# Mutating a minibinder against adenine phosphoribosyltransferase

The starting design was an 84-residue, four-helix minibinder resting against adenine phosphoribosyltransferase, a purine salvage enzyme.

Target sequence: MTIGTFVNRYQDKGITKVAGIEARGFLTGAPLAFQLGVGFIPIRKKGKLPSETVSEEYDLEYGKDVIEIHKDAVQSGDRILLMDDLIATGGTMIAAVKLLKKLGAQIYEAGVIIDLPDLGGSKKLQEELKVPVFAICEFEGH

Starting binder: MSERFRRFIRRFAREIAERVVELLGRGPEGGEYFEEVEERIAEVLESLVPLPELFAALLEAYERGDEEEMERILERLAEEARRQ

Its interface was mostly hydrophobic. Helix 1 lay against target Arg24, Leu27 and Leu116, while helix 2 reached target Ile3, Ile114 and Phe139. Helices 3 and 4 covered the target helix running from Ala23 to Phe34, with the end of helix 4 touching target Gly39 and Phe40.

All structures and binding outcomes here are computed predictions, and none was tested experimentally. In each trial, a script mutated the best design so far, called the incumbent.

## Trial 1: E36F

E36F left computed binding about level. Glu36, on binder helix 2, had no stable target contact, whereas phenylalanine leaned against target Phe139. The aromatic pairing brought no clear benefit and was not kept.

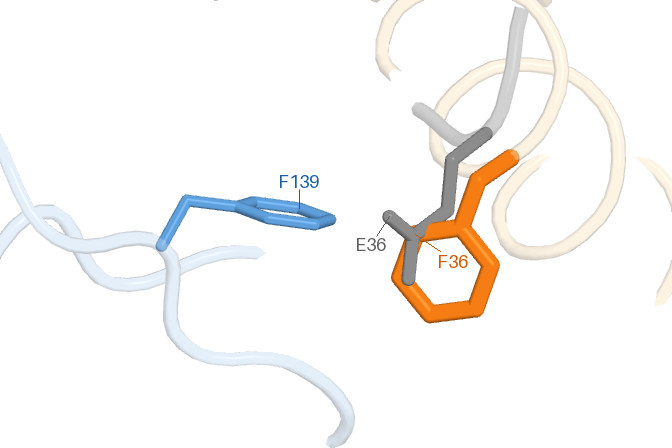
E36F beside target Phe139, with the old side chain in gray, the new one in orange and target residues in blue. Only one of the repeated predictions is pictured each time, with dashes for its possible hydrogen bonds; some don't hold up in repeat predictions, and the text doesn't count them.

## Trial 2: L24V/E36M/V44Q

With L24V/E36M/V44Q, computed binding again held steady. Val24 on helix 1 met target Leu116 and Gly141, Met36 reached target Phe139, and Gln44 on helix 2 settled against target Ile136. The original residues had made little contact, but gains and costs may have canceled. The starting design remained the incumbent.

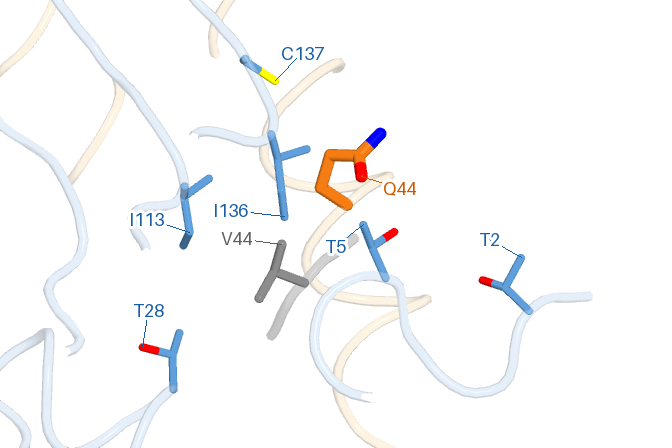
V44Q among target Thr2, Thr5, Thr28, Ile113, Ile136 and Cys137.

## Trial 3: I16L/A81R

Computed binding went up with I16L/A81R. On helix 1, Ile16 had only grazed the target, while leucine packed against target Asp85 and Ile114. On helix 4, Ala81 had touched target Gly39 and Phe40; arginine instead lay along target Phe34, Gly37 and Val38, hydrogen bonding to the Val38 backbone. Binder Glu15 also gained a salt bridge to target Arg24. Either mutation could have been responsible, and both entered the new incumbent.

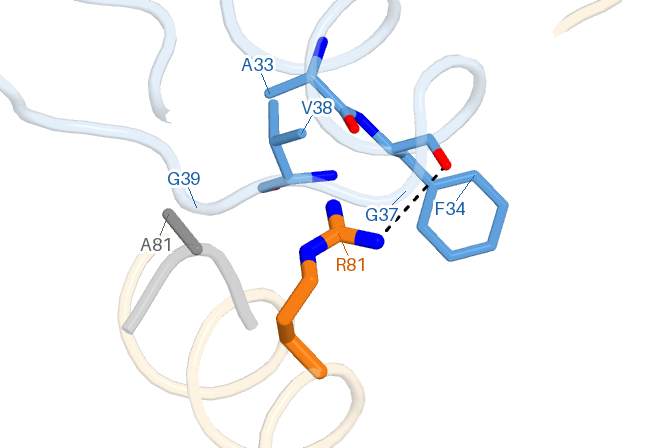
A81R near target Ala33, Phe34, Gly37, Val38 and Gly39, with the old binder superimposed on the new pose.

## Trial 4: L24I/Y33H

L24I/Y33H brought computed binding down. Ile24 retained leucine's contact with target Leu116 but exchanged target Phe139 for Gly141. His33 on helix 2, like the tyrosine before it, hardly reached the target. Farther away, binder Tyr62 lost its hydrogen bond to target Arg24, which may have contributed.

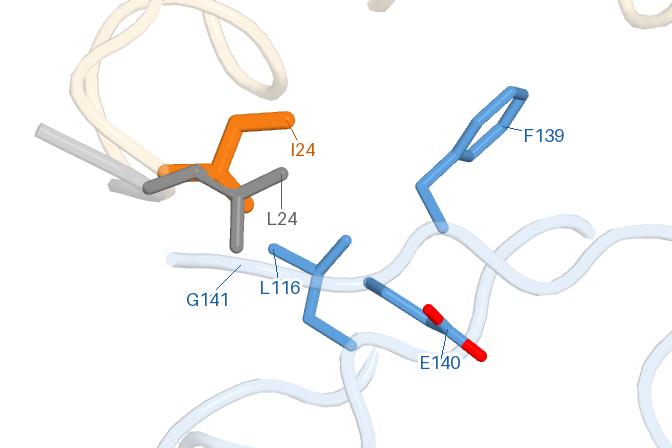
L24I with target Leu116, Phe139, Glu140 and Gly141.

## Trial 5: E80Y

Computed binding fell with E80Y. Glu80 on helix 4 had just brushed target Phe34. The tyrosine variant could not be placed reliably, so no contacts were available to explain the drop.

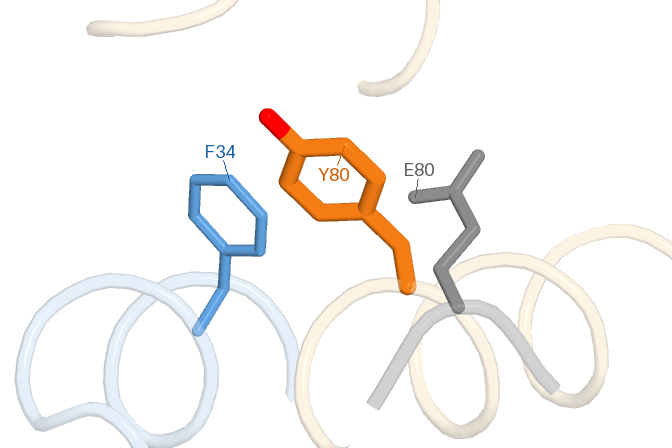
E80Y near target Phe34.

## Trial 6: F55L

F55L lowered computed binding. Phe55 on helix 3 had no persistent target contact in the incumbent, while leucine touched target Pro31 and Phe34. However, the salt bridge from binder Glu15 disappeared, as did the contact between binder Leu48 and target Phe6. The larger ring may have supported the binder's own shape.

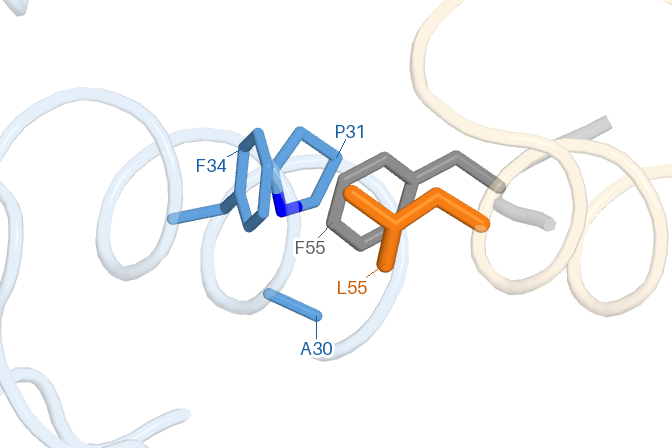
F55L alongside target Ala30, Pro31 and Phe34.

## Trial 7: R26Y

R26Y also sent computed binding down. Arg26, in a binder loop, had skimmed target His142, and tyrosine found no lasting partner. So small a contact change does little to explain the result.

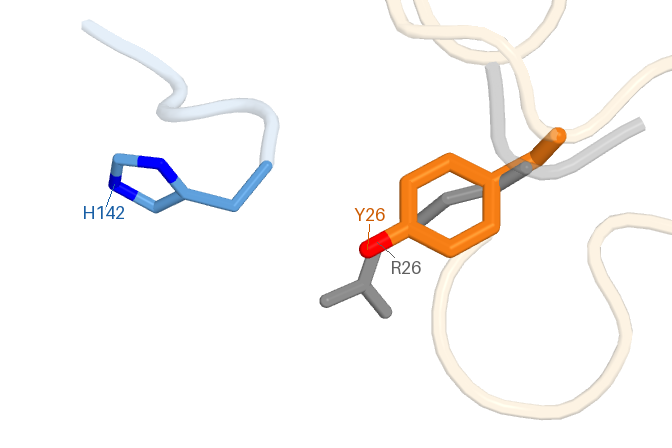
R26Y near target His142.

## Trial 8: V44M

Under V44M, computed binding declined. Val44 had rested on target Ile136, but methionine yielded no trustworthy pose. Crowding is possible, although the similarly long glutamine had been tolerated alongside other mutations in the starting design.

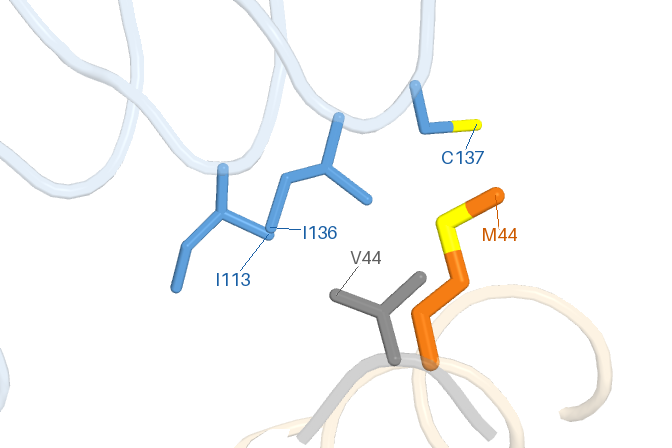
V44M with target Ile113, Ile136 and Cys137.

## Trial 9: V20I/Y62I

Computed binding dropped with V20I/Y62I. Ile20 on helix 1 kept valine's contacts with target Ile114 and Phe139 but lost Leu116. Ile62 on helix 3 still touched target Ala23 and Leu27, yet gave up tyrosine's packing and hydrogen bond with target Arg24, a bond isoleucine's side chain cannot make. The blame could lie at either position.

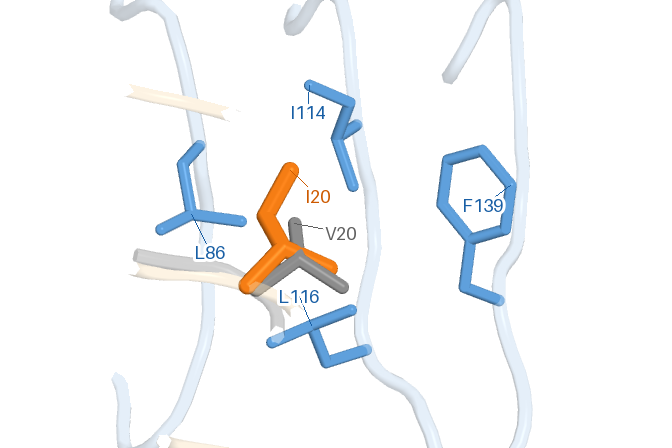
V20I among target Leu86, Ile114, Leu116 and Phe139.

## Trial 10: F12A

F12A reduced computed binding. Phe12 on helix 1 had covered target Arg24 and Leu27, whereas alanine scarcely reached Arg24. Binder Leu58 lost its contact with target Leu27 too, suggesting that the ring held a wider hydrophobic cluster together.

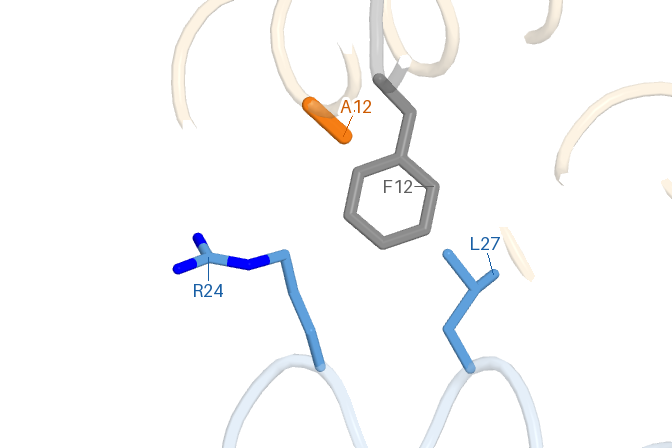
F12A facing target Arg24 and Leu27.

## Trial 11: E80I

With E80I, computed binding went down. Isoleucine packed against target Phe34, which glutamate had only grazed, but neighboring binder Arg81 lost its packing on target Val38 and the Glu15 salt bridge broke. As with tyrosine, a hydrophobic replacement seemed a poor match for this position.

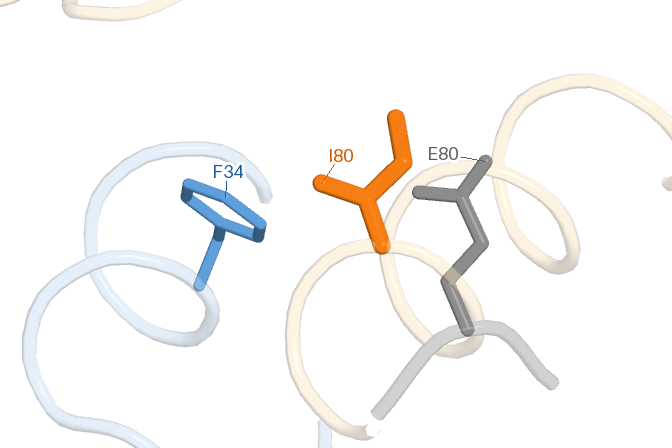
E80I beside target Phe34, with the old binder overlaid on the new pose.

## Trial 12: F12R/L16I

F12R/L16I pushed computed binding down. Arg12 kept phenylalanine's contact with target Leu27 but lost target Arg24, whose positive charge may have repelled it. Ile16 held on to target Asp85 while trading Ile114 for Arg24. The pose shifted, and binder Val20 came away from target Leu116 and Phe139. The two mutations' effects could not be separated.

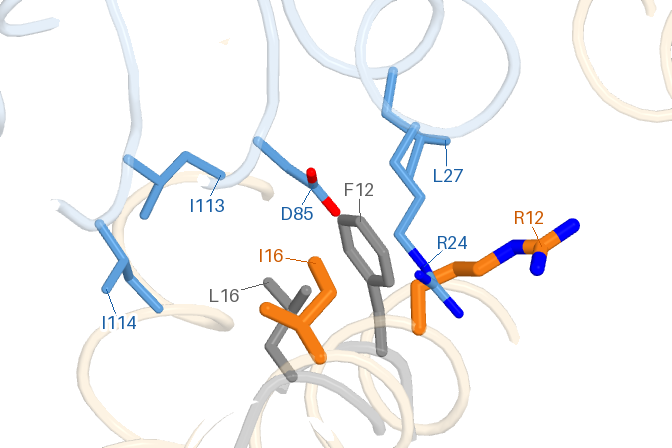
F12R/L16I with target Arg24, Leu27, Asp85, Ile113 and Ile114.

## Trial 13: L48A

L48A raised computed binding by a large margin. Leu48 on helix 2 had pressed against target Phe6, Ile113 and Ile136, and alanine kept only Phe6. Meanwhile, binder Leu45 gained target Ile113, binder Glu80 packed against target Phe34, and an unfavorable approach between binder Glu67 and target Glu22 disappeared. Leucine had probably been too bulky to let the binder seat well. This variant became the incumbent.

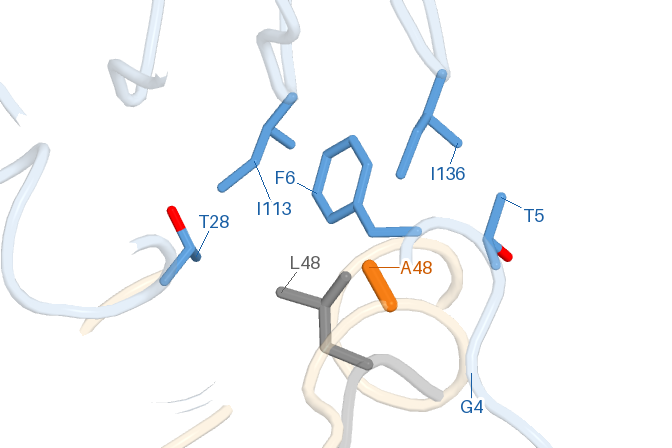
L48A among target Gly4, Thr5, Phe6, Thr28, Ile113 and Ile136.

## Trial 14: L74H

Computed binding decreased with L74H. Leu74 on helix 4 had touched both target Phe26 and Phe40, but histidine kept only Phe40. The recently gained contacts of binder Leu45 and Glu80 vanished, and binder Glu67 returned near target Glu22. A polar ring likely suited this greasy patch less well than leucine.

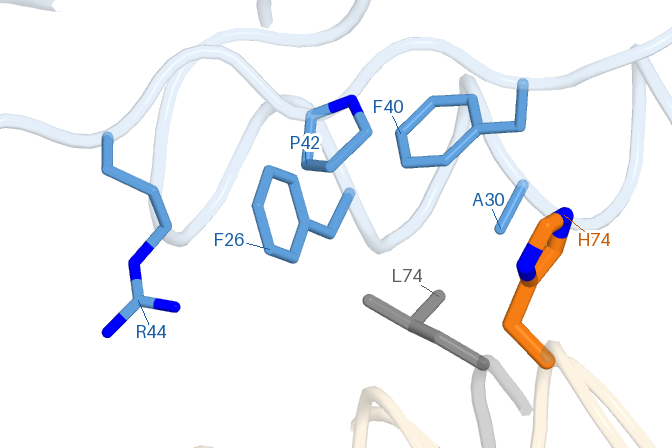
L74H with target Phe26, Ala30, Phe40, Pro42 and Arg44.

## Trial 15: V44A/L51H/L54V

V44A/L51H/L54V lifted computed binding. Ala44 stayed on target Ile136 while giving up Cys137. His51, in a loop, retained leucine's contacts with target Pro31, Phe34 and Gln35, and Val54 on helix 3 remained on target Pro31. Elsewhere, binder Arg40 gained a hydrogen bond to the backbone of target Glu138, and binder Ala48 reached target Ile136. Smaller side chains may have allowed a closer fit, though no mutation was tested alone. All three were carried forward.

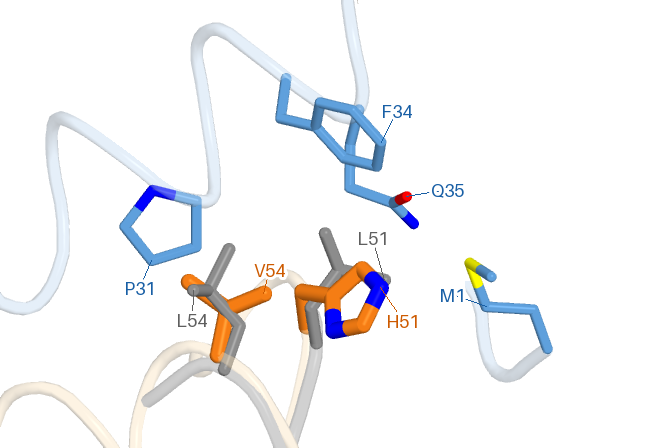
L51H and L54V near target Met1, Pro31, Phe34 and Gln35.

## Trial 16: R19E

R19E made little difference to computed binding. Arg19 on helix 1 had sat close to the like-charged target Arg24, and glutamate turned that pairing into a salt bridge. But binder Tyr62 lost its hydrogen bond to the same arginine, and binder Leu23 left target Leu86, perhaps offsetting the gain. The incumbent kept Arg19.

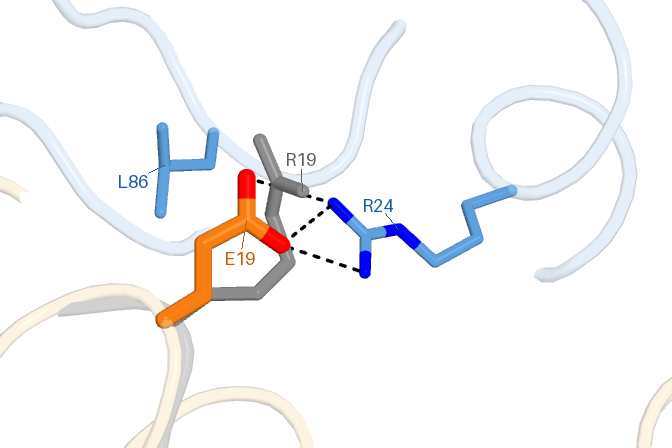
R19E beside target Arg24 and Leu86.

## Trial 17: L24M/L77W

Computed binding went down with L24M/L77W. Met24 added target Phe139 and Glu140 to leucine's contact with Leu116. On helix 4, Trp77 kept target Phe34 but lost Ala30, and binder Leu23 slipped off target Leu86. Either larger side chain could have disturbed the fit.

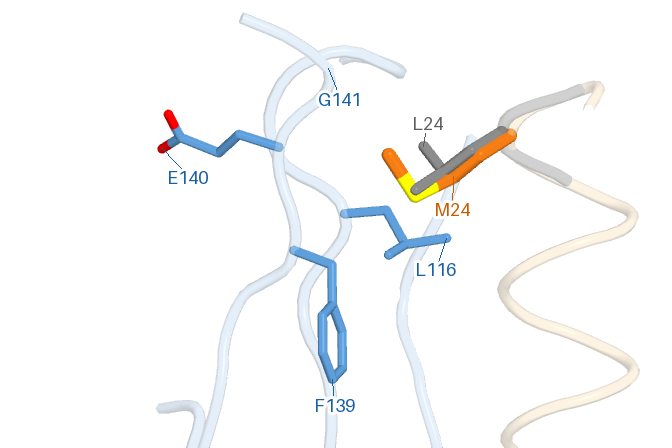
L24M with target Leu116, Phe139, Glu140 and Gly141.

## Trial 18: A48Y

A48Y cut computed binding. Tyrosine added target Thr5 and Phe134 to alanine's contacts with Phe6 and Ile136. Like leucine before it, the bigger residue touched more of the target and fared worse, consistent with limited room here.

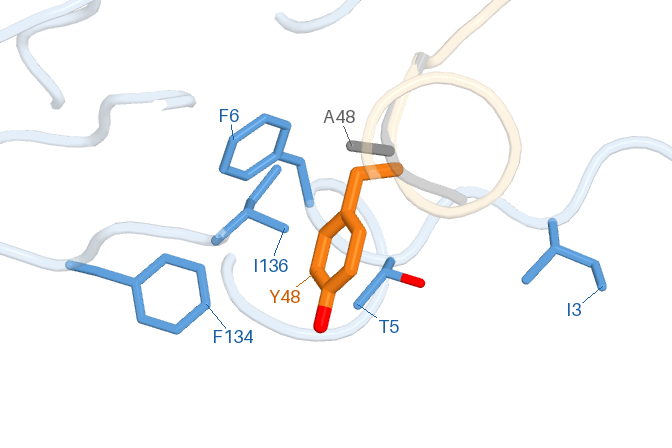
A48Y among target Ile3, Thr5, Phe6, Phe134 and Ile136.

## The final design

The best design came from trial 15 and carried I16L/V44A/L48A/L51H/L54V/A81R. Its computed binding was far above that of the start, and its interface was predicted with confidence.

Final binder: MSERFRRFIRRFARELAERVVELLGRGPEGGEYFEEVEERIAEALESAVPHPEVFAALLEAYERGDEEEMERILERLAEERRRQ

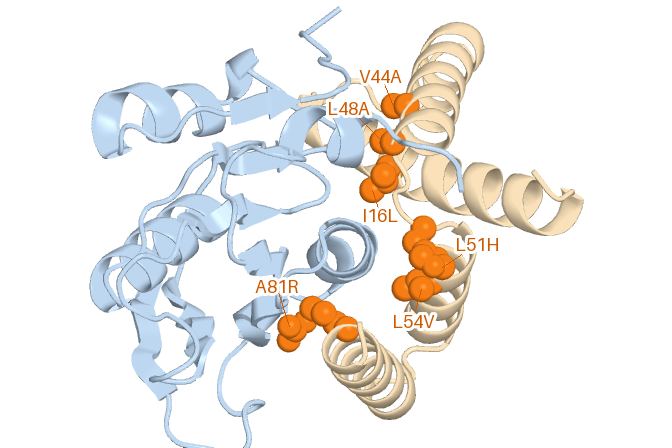
The final complex, with the target in pale blue, the binder in pale orange and the mutated side chains as orange spheres.

## What this target wants

The predictions favor a small residue at binder position 48, facing target Phe6 and Ile136, where alanine beat both leucine and tyrosine. They also favor keeping binder Phe12 over target Arg24 and Leu27, hydrophobic Leu74 against target Phe26 and Phe40, and a large ring at position 55.

Other preferences rest on combined mutations and are less certain. Binder Leu16, Val20 and Leu24 supplied aliphatic packing across target Ile114, Leu116 and Phe139, while compact Ala44 and Val54 fitted against target Ile136 and Pro31. Binder Tyr62 and Arg81 paired packing with hydrogen bonds, to target Arg24 and the Val38 backbone respectively.

The predictions argue against methionine at binder position 44, tyrosine at 26, and replacing Glu80 with tyrosine or isoleucine. An extra aromatic contact at position 36 or a salt bridge at 19 brought no clear gain, so a new contact is best judged by what happens to the rest of the interface.